# Shaping a minibinder interface with ATP synthase subunit alpha

The starting design was a 91-residue minibinder that laid helices 1 and 4 against a largely helical portion of ATP synthase subunit alpha from Gammaproteobacteria. All structures and outcomes described here were computed, and none was verified by measurement.

Target sequence: MNWLAFSQFASDLDEATRKQLSHGQKVTELLKQKQYAPMSVAQQGLVLFAAERGYLEDVELAKIGSFEAALLAYVDRDHAPLMQEINQTGGYNDEIEGKLKGILDSFKATQSW

Starting design: MKKRSFVEEALLKLINRMLSDVSEDNDDDDDVVEEIKELVDYIERKLEDNEDYEEVLEKLIEELERKMKRGNPKVRMFLRLVLKIIKALIN

Here is the predicted structure of the unmutated complex.
């Protein structure tokens, strides 16, 4: 479905369905950046976690790319040990999720995109 | 042997959230919506078991390809987006 047809289709839907389709579109946009710069395991997991936990809801579609770039720069600058740990172990558990949540909350509180 | 389970688990959690949301917001008398609920249950069980997620993702691709040809237009469009997300990450 092209963009025009999608926009016309979405205008006929209720708000909840429109939000779900918009969310999926933002996730698709988020993943386009992988094409131009390969992402590490930790980076991919972080952006997927952000999408899953609703951190993209208040990010406009046009800003998803800059949001992602700013987030990845932030974590590589300020949370390198955690990113390295995830890249080395590949583990996913409640402790790691708690740390990712803290990172995303701090990013949104302190950074621009 | 486990391979890249971090990304695959994160992806499965995202997909499961998206599928769960659409199944809860749609009418239960759509056959495709009921099948989506069954997929959500399947994913949840596999996540609890901490099994090799590559097989789960392959099954999801097959099931979503079948289901996106059926159901109402909004459900079909949504399933197409989910499938696109999965394919973007596995290749």
């Amino acid at each position: 479905m092209n963009w025009l047809a999608f926009s016309q289709f979405a205008s006929d839907l209720d708000e909840a369905t429109r939000k779900q389709l918009s969310h999926g579109q933002k996730v698709t946009e988020l993943l386009k950046q992988k094409q131009y710069a390969p992402m590490s395991v930790a980076q991919q997991g972080l952006v997927l976690f952000a999408a899953e936990r609703g951190y993209l809801e208040d990010v406009e579609l046009a800003k998803i790319g800059s949001f992602e770039a700013a987030l990845l720069a932030y974590v590589d600058r300020d949370h390198a040990p955690l990113m390295q740990e995830i890249n080395q172990t590949g583990g996913y558990n409640d402790e790691i999720e708690g740390k990712l949540k803290g990172i995303l909350d701090s990013f949104k509180a302190t950074q621009s995109w | 042997m486990k391979k890249r389970s971090f990304v695959e688990e994160a992806l499965l959690k995202l997909i499961n959230r998206m599928l769960s949301d659409v199944s809860e917001d749609n009418d239960d008398d759509d056959d495709v919506v009921e099948e989506i609920k069954e997929l959500v249950d399947y994913i949840e069980r596999k996540l609890e078991d901490n099994e090799d997620y590559e097989e789960v993702l392959e099954k999801l691709i097959e099931e979503l390809e079948r289901k996106m040809k059926r159901g109402n237009p909004k459900v079909r469009m949504f399933l197409r987006l989910v499938l696109k997300i999965i394919k973007a990450l596995i290749n």

On binder helix 1, F6, V7, A10 and L11 covered a mostly nonpolar target patch around V41, G45, L48 and Y92, while binder D21 and D25 hydrogen-bonded to target Q20. Helix 4 ran along the target from F9 to K34.

Each trial modified the working design, meaning the best one so far. Below, substituted residues belong to the binder, and the residues they touched belong to the target.

## The helix faces around target L48 and L21

Trial 1 combined A10->L and I85->L. A10 had rested against L48 and Y92, and I85 against V27 and L31. As a result of the pair, predicted affinity fell sharply. The variant could not be placed reliably, leaving the cause unclear.

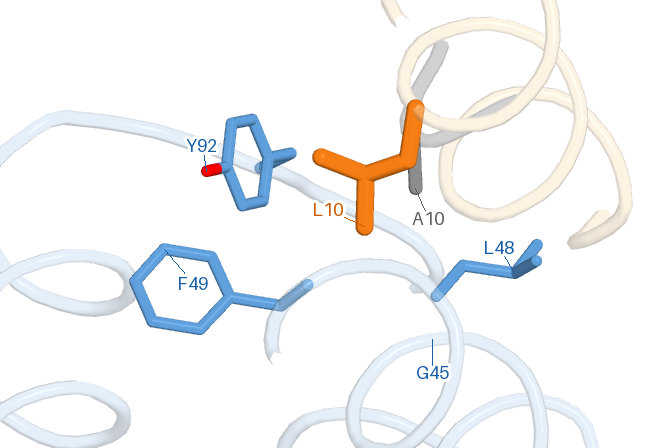
A10->L beside target G45, L48, F49 and Y92, with the old side chain gray, the new one orange and target residues blue. These views use one predicted model apiece and draw its polar contacts as dashes; the discussion ignores those that don't recur across predictions.

Trial 2 made A10->I, K13->R and F78->L. A10 had touched L48 and Y92, K13 had met E52 and Y92 and formed a salt bridge with E97, and F78 had covered Q20 and L21. The variant was predicted to bind far less strongly than the working design. No dependable complex emerged to show which substitution mattered.

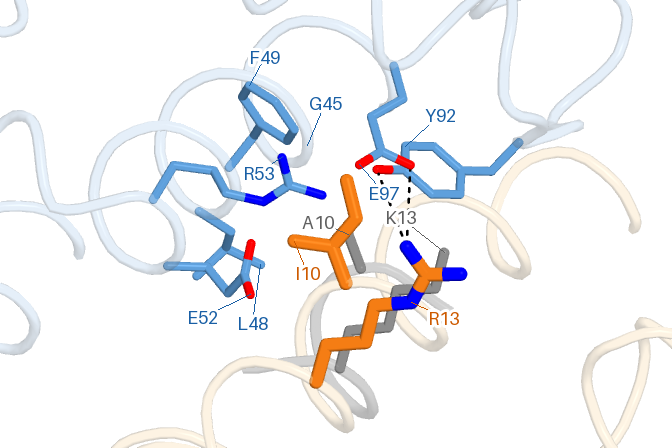
K13->R and A10->I with target L48, E52, Y92 and E97.

Trial 3 introduced F6->P, K13->R and L14->I. F6 had occupied a pocket including V41, G45, I86 and Y92, K13 had paired with E97, and L14 had touched A51 and E52. The set was predicted to weaken binding greatly, and the binder's placement became uncertain. Proline may have both emptied the pocket and disturbed the helix.

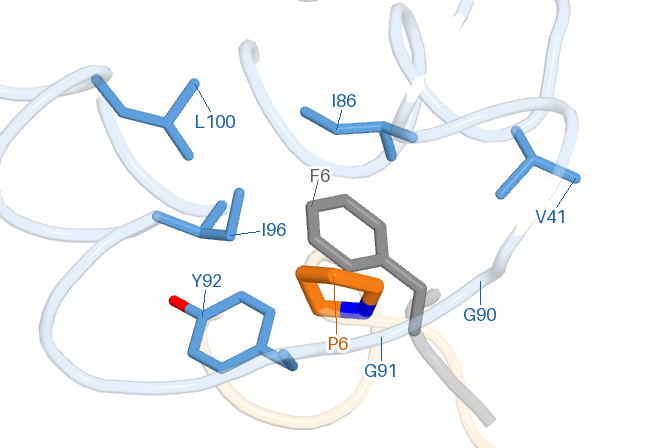
F6->P, overlaid on the earlier pose, among target V41, I86 and Y92.

Trial 4 joined L14->Y, D21->E and K74->M. L14 had met A51 and E52, the D21 backbone had hydrogen-bonded to Q20, and K74 had touched F9, L13 and T17. According to the model, binding likely diminished greatly. No clear arrangement resulted, though tyrosine may have been too bulky at position 14.

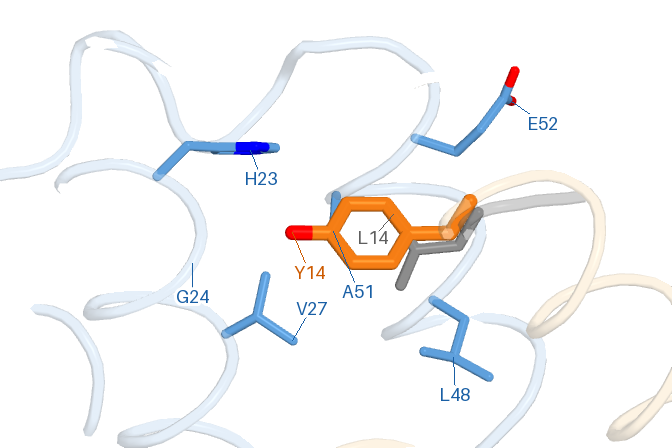
L14->Y near target H23, V27, A51 and E52.

Trial 5 made F6->W, M77->A and R80->Q. F6 had filled its pocket, M77 had touched target M1, F6, F9 and L21, and R80 had no lasting partner. Under these substitutions, modelled affinity moved downward. W6 reached L100, but A77 only grazed L21, and binder R17 and D21 lost their bonds to target E52 and Q20. Those losses may have outweighed any gain in the pocket.

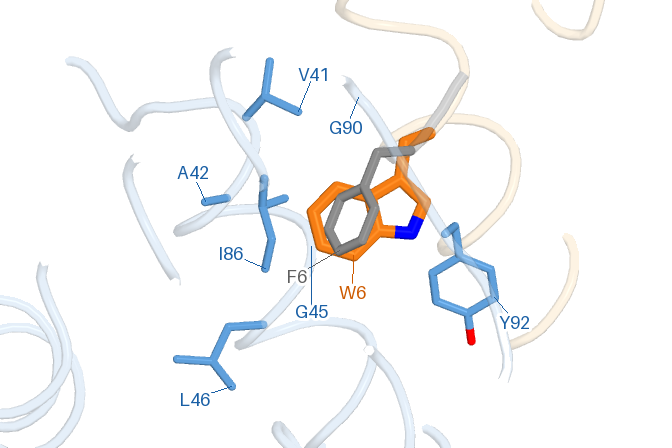
F6->W among target V41, G45, I86 and Y92.

## Helix 4 and the neighboring face of helix 1

Trial 6 paired L81->E with L89->Y. L81 had touched L21, while L89 had met L31 and L48 and hydrogen-bonded through its backbone to K34. As a result, predicted affinity increased, and both substitutions entered the working design. E81 brushed G24, Q25 and T28, and Y89 kept the backbone bond. Glutamate may have suited that partly polar edge, but the contacts did not clearly explain the gain.

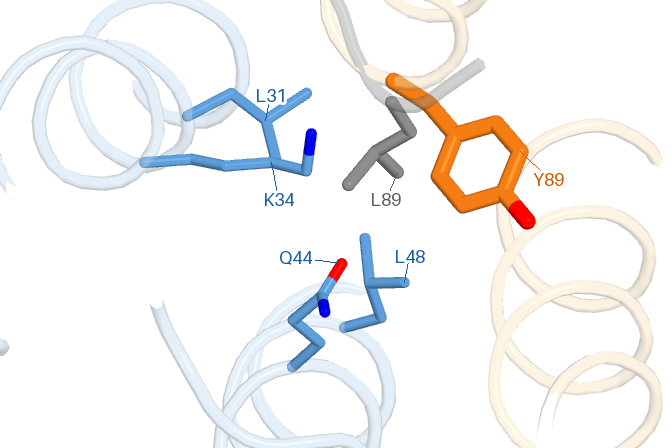
L89->Y beside target L31, K34, Q44 and L48.

Trial 7 combined A10->W, R17->N and I85->T. A10 had touched L48, R17 had formed a salt bridge with E52, and I85 had covered V27 and L31. This variant was expected to bind far less strongly, and its position was unresolved. Crowding by tryptophan, a lost charge pair and poorer nonpolar packing were all plausible causes.

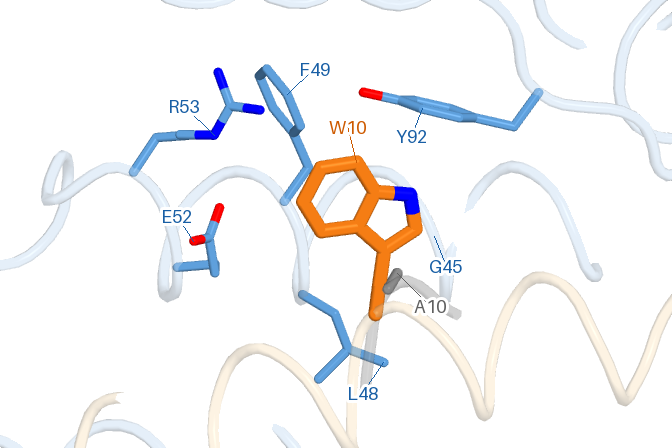
A10->W among target G45, L48, F49 and Y92.

Trial 8 introduced L11->M, K74->N and A88->M. L11 had contacted L48, K74 had met L13 and T17, and A88 had touched L31. The set was predicted to leave binding about unchanged and was not kept. M11 retained L48, N74 retained only T17, and M88 added T28, so small gains and losses may have cancelled.

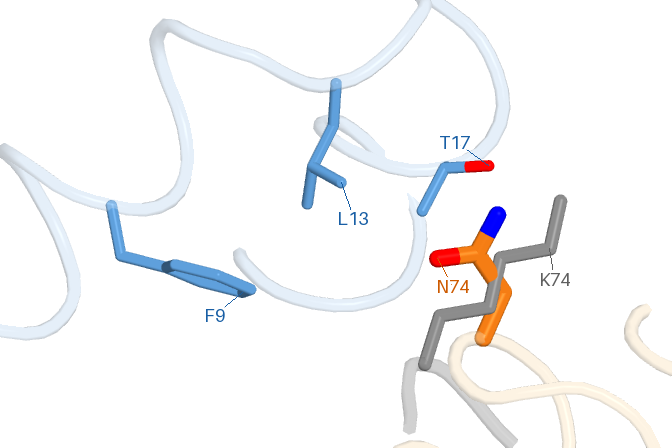
K74->N beside target F9, L13 and T17.

Trial 9 made V7->Y, K13->F and F78->Y. V7 had touched V41 and Q44, K13 had met Y92 and paired with E97, and F78 had rested on L21. The model indicated that binding likely diminished greatly, and it offered no trustworthy complex. Bulk at position 7 or removal of the salt bridge could have contributed.

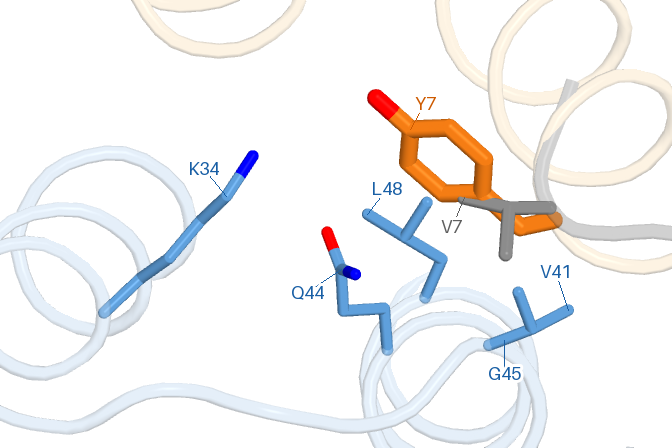
V7->Y near target V41, Q44 and L48.

## Helix 1 from end to end and the flanking helix 4 contacts

Trial 10 paired L14->R with V22->Q. L14 had lain against A51 and E52, and V22 had grazed Q20. Under this pair, computed affinity moved steeply downward, with no reliable placement. A long, charged arginine perhaps fitted poorly where leucine had packed, despite the nearby glutamate.

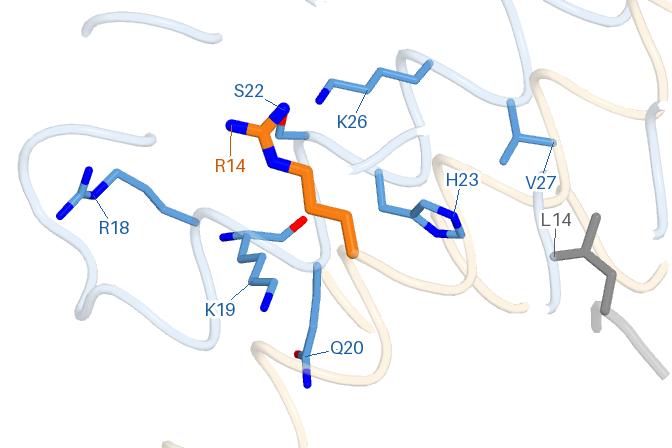
L14->R, overlaid on the earlier pose, with target Q20, H23 and V27.

Trial 11 combined F6->P, L14->I and M77->A. F6 had filled the Y92 pocket, L14 had met A51 and E52, and M77 had touched L21. Predicted affinity decreased greatly as a result, and no convincing complex formed. As in trial 3, proline was a reasonable but unisolated suspect.

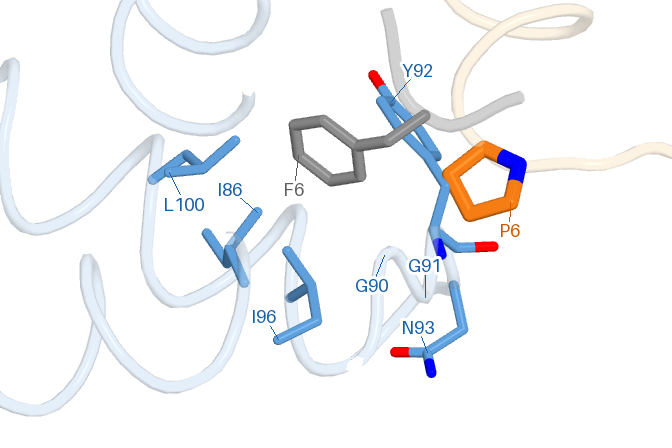
F6->P, overlaid on the earlier pose, near target I86, Y92 and I96.

Trial 12 made K3->R and E81->K. K3, in a loop, had touched V41 and N87 and hydrogen-bonded to the N87 backbone, while E81 had skimmed G24, Q25 and T28. The variant was predicted to bind far less strongly. Its placement was uncertain, so either the charge reversal or the altered loop could have been responsible.

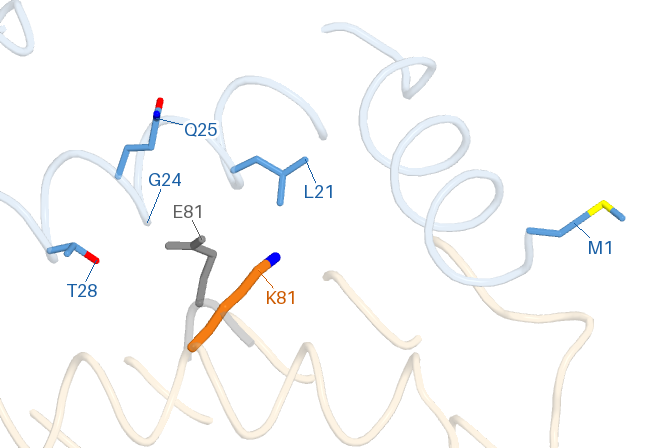
E81->K with target L21, G24, Q25 and T28.

Trial 13 introduced K13->T, K74->L and F78->A. K13 had engaged Y92 and E97, K74 had touched L13 and T17, and F78 had covered L21. Together they were predicted to weaken binding severely, leaving no well-defined complex. Losing both a salt bridge and an aromatic contact was probably costly.

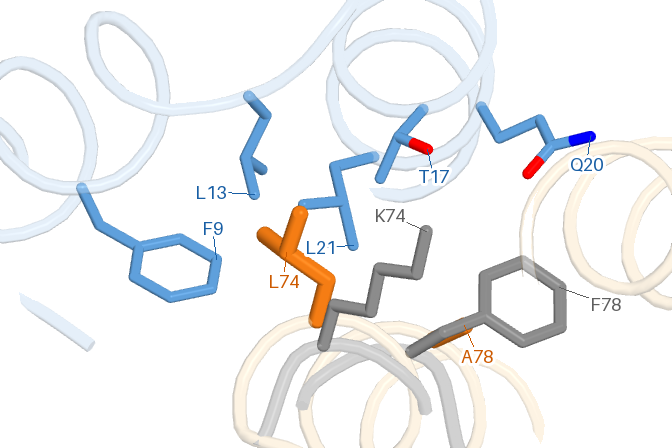
K74->L and F78->A, overlaid on the earlier pose, with target L13, T17 and L21.

Trial 14 joined D21->H, V22->T and P73->V. The D21 backbone had bonded to Q20, V22 had grazed Q20, and P73 had grazed F9. By the model's account, binding likely diminished greatly. H21 and T22 only brushed Q20, and V73 had no lasting partner. Binder F6 rearranged its contacts and binder L11 left target L48, suggesting that helix 1 had shifted as well as losing its bond to Q20.

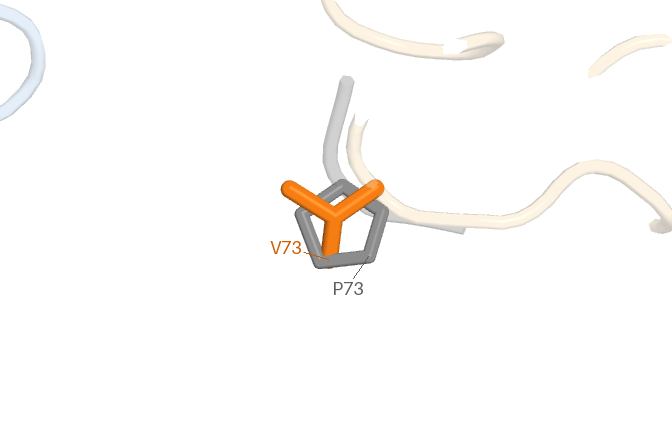
P73->V, with no target residue close enough to draw.

Trial 15 made L14->I, D25->A and L47->V. L14 had touched A51 and E52, D25 had hydrogen-bonded to Q20, and L47, on helix 2, had no stable target contact. Under these substitutions, predicted affinity moved upward, and all three were carried forward. I14 met L48 and E52, and A25 skimmed D14 and A16. Binder M18, D21 and V22 gained contacts with target Q20, although binder F6 lost target I86 and I96. Closer seating around Q20 may have explained the gain.

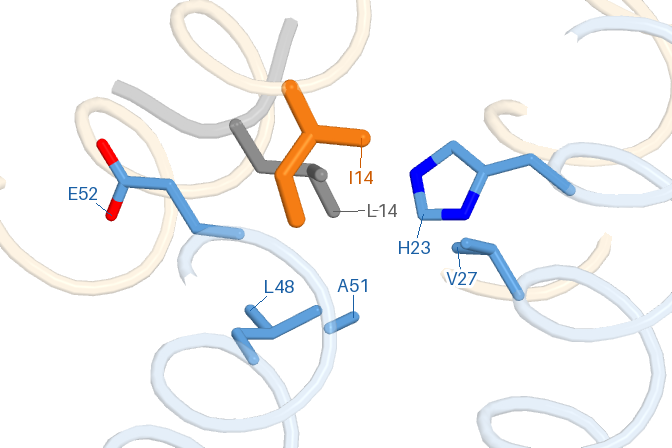
L14->I among target L48, A51 and E52.

## The Y92 pocket and the surface around target Q20

Trial 16 paired F6->H with D21->S. F6 had rested on Y92, and D21 had both touched and hydrogen-bonded to Q20. As a result, expected affinity dropped sharply, and the binder had no settled position. The more polar histidine and shorter serine may have loosened both ends of helix 1.

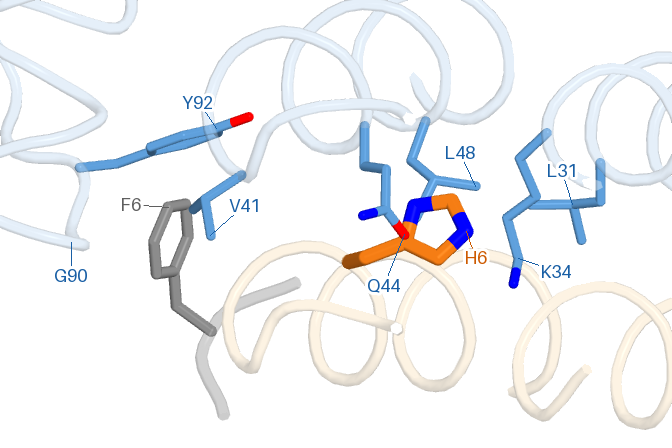
F6->H, overlaid on the earlier pose, near target V41, G90 and Y92.

Trial 17 made K2->Q and E81->I. K2 had grazed G90, and E81 by then lay against L21. The variant was modelled as binding far less strongly than the working design. Q2 brushed T89, G90 and G91, and I81 met L21 and G24, but the contacts with target Q20 gained in trial 15 disappeared. Local packing may have come at the expense of helix 1.

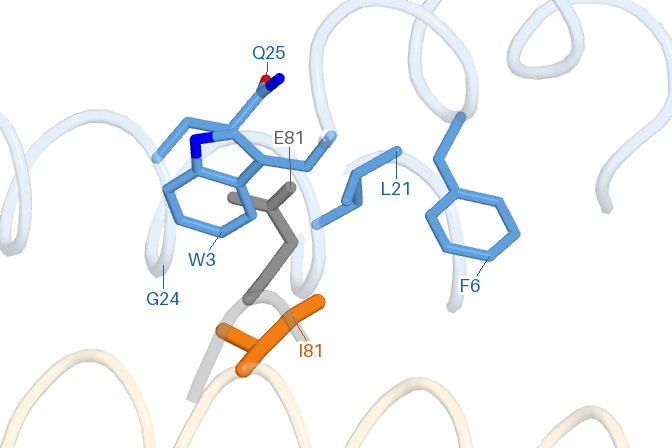
E81->I beside target L21, G24 and Q25.

Trial 18 combined K74->Y and E81->S. K74 had touched L13 and formed a salt bridge with D14, and E81 had contacted L21. The pair was predicted to weaken binding greatly. No reliable structure showed why, although tyrosine could not have preserved the salt bridge.

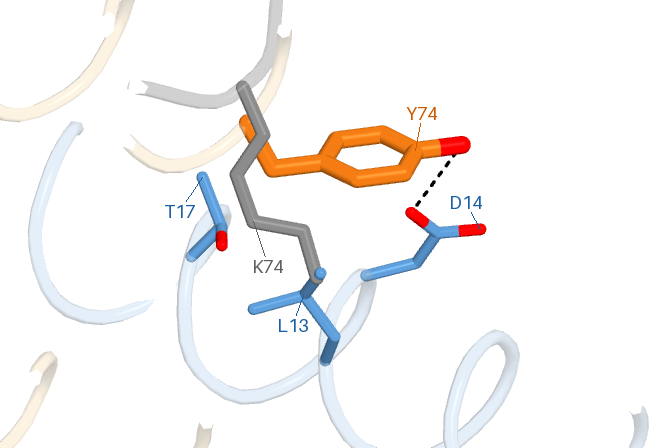
K74->Y beside target L13, D14 and T17.

Trial 19 introduced K2->P, F6->W and A10->I. K2 had grazed G90, F6 had touched Y92, and A10 had touched L48. According to the model, the set likely enhanced binding, and it was kept. P2 met V41. W6 contacted G45, I86, G90, G91, Y92 and L100, and its backbone hydrogen-bonded to Y92. I10 spanned G45, L48, F49 and E52. Fuller nonpolar packing probably helped, though no substitution could be credited alone.

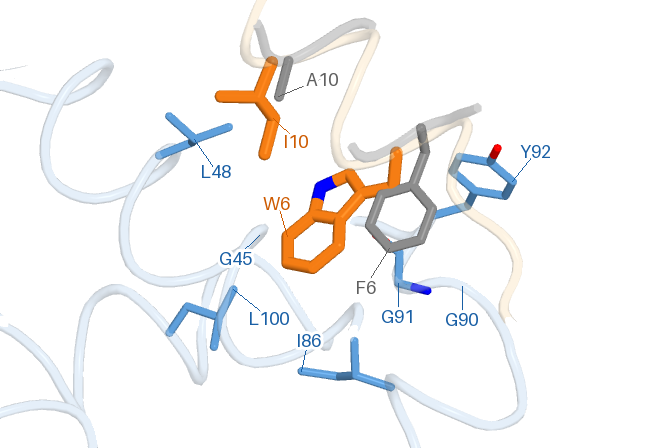
F6->W and A10->I among target G45, L48, I86, Y92 and L100.

## The whole interface

Trial 19 gave the best design, which was predicted to bind far better than the start. It carried K2->P, F6->W, A10->I, L14->I, D25->A, L47->V, L81->E and L89->Y.

Final design: MPKRSWVEEILLKIINRMLSDVSEANDDDDDVVEEIKELVDYIERKVEDNEDYEEVLEKLIEELERKMKRGNPKVRMFLREVLKIIKAYIN

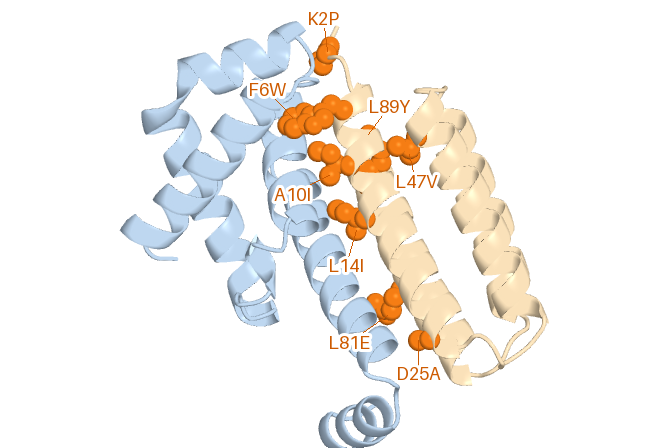
The final complex, with the target pale blue, the binder pale orange and side chains that differ from the start as orange spheres.

The predictions favored a nonpolar ridge on binder helix 1: a large aromatic at position 6 in the target's Y92 pocket, with isoleucines at 10 and 14 over target L48. Each of these substitutions also appeared in losing combinations, so the accompanying residues mattered. Farther along, the favored arrangement gathered binder M18, D21 and V22 around target Q20, with aspartate supplying a hydrogen bond.

On helix 4, the predictions favored lysine at 74 near target D14, phenylalanine at 78 and glutamate at 81 against target L21, nonpolar residues at 85 and 88 over target V27 and L31, and tyrosine at 89 with its backbone bonded to target K34. They disfavored combinations that put proline or histidine at binder position 6, tyrosine or arginine at 14, or tryptophan at 10, as well as those that replaced binder D21, F78 or E81.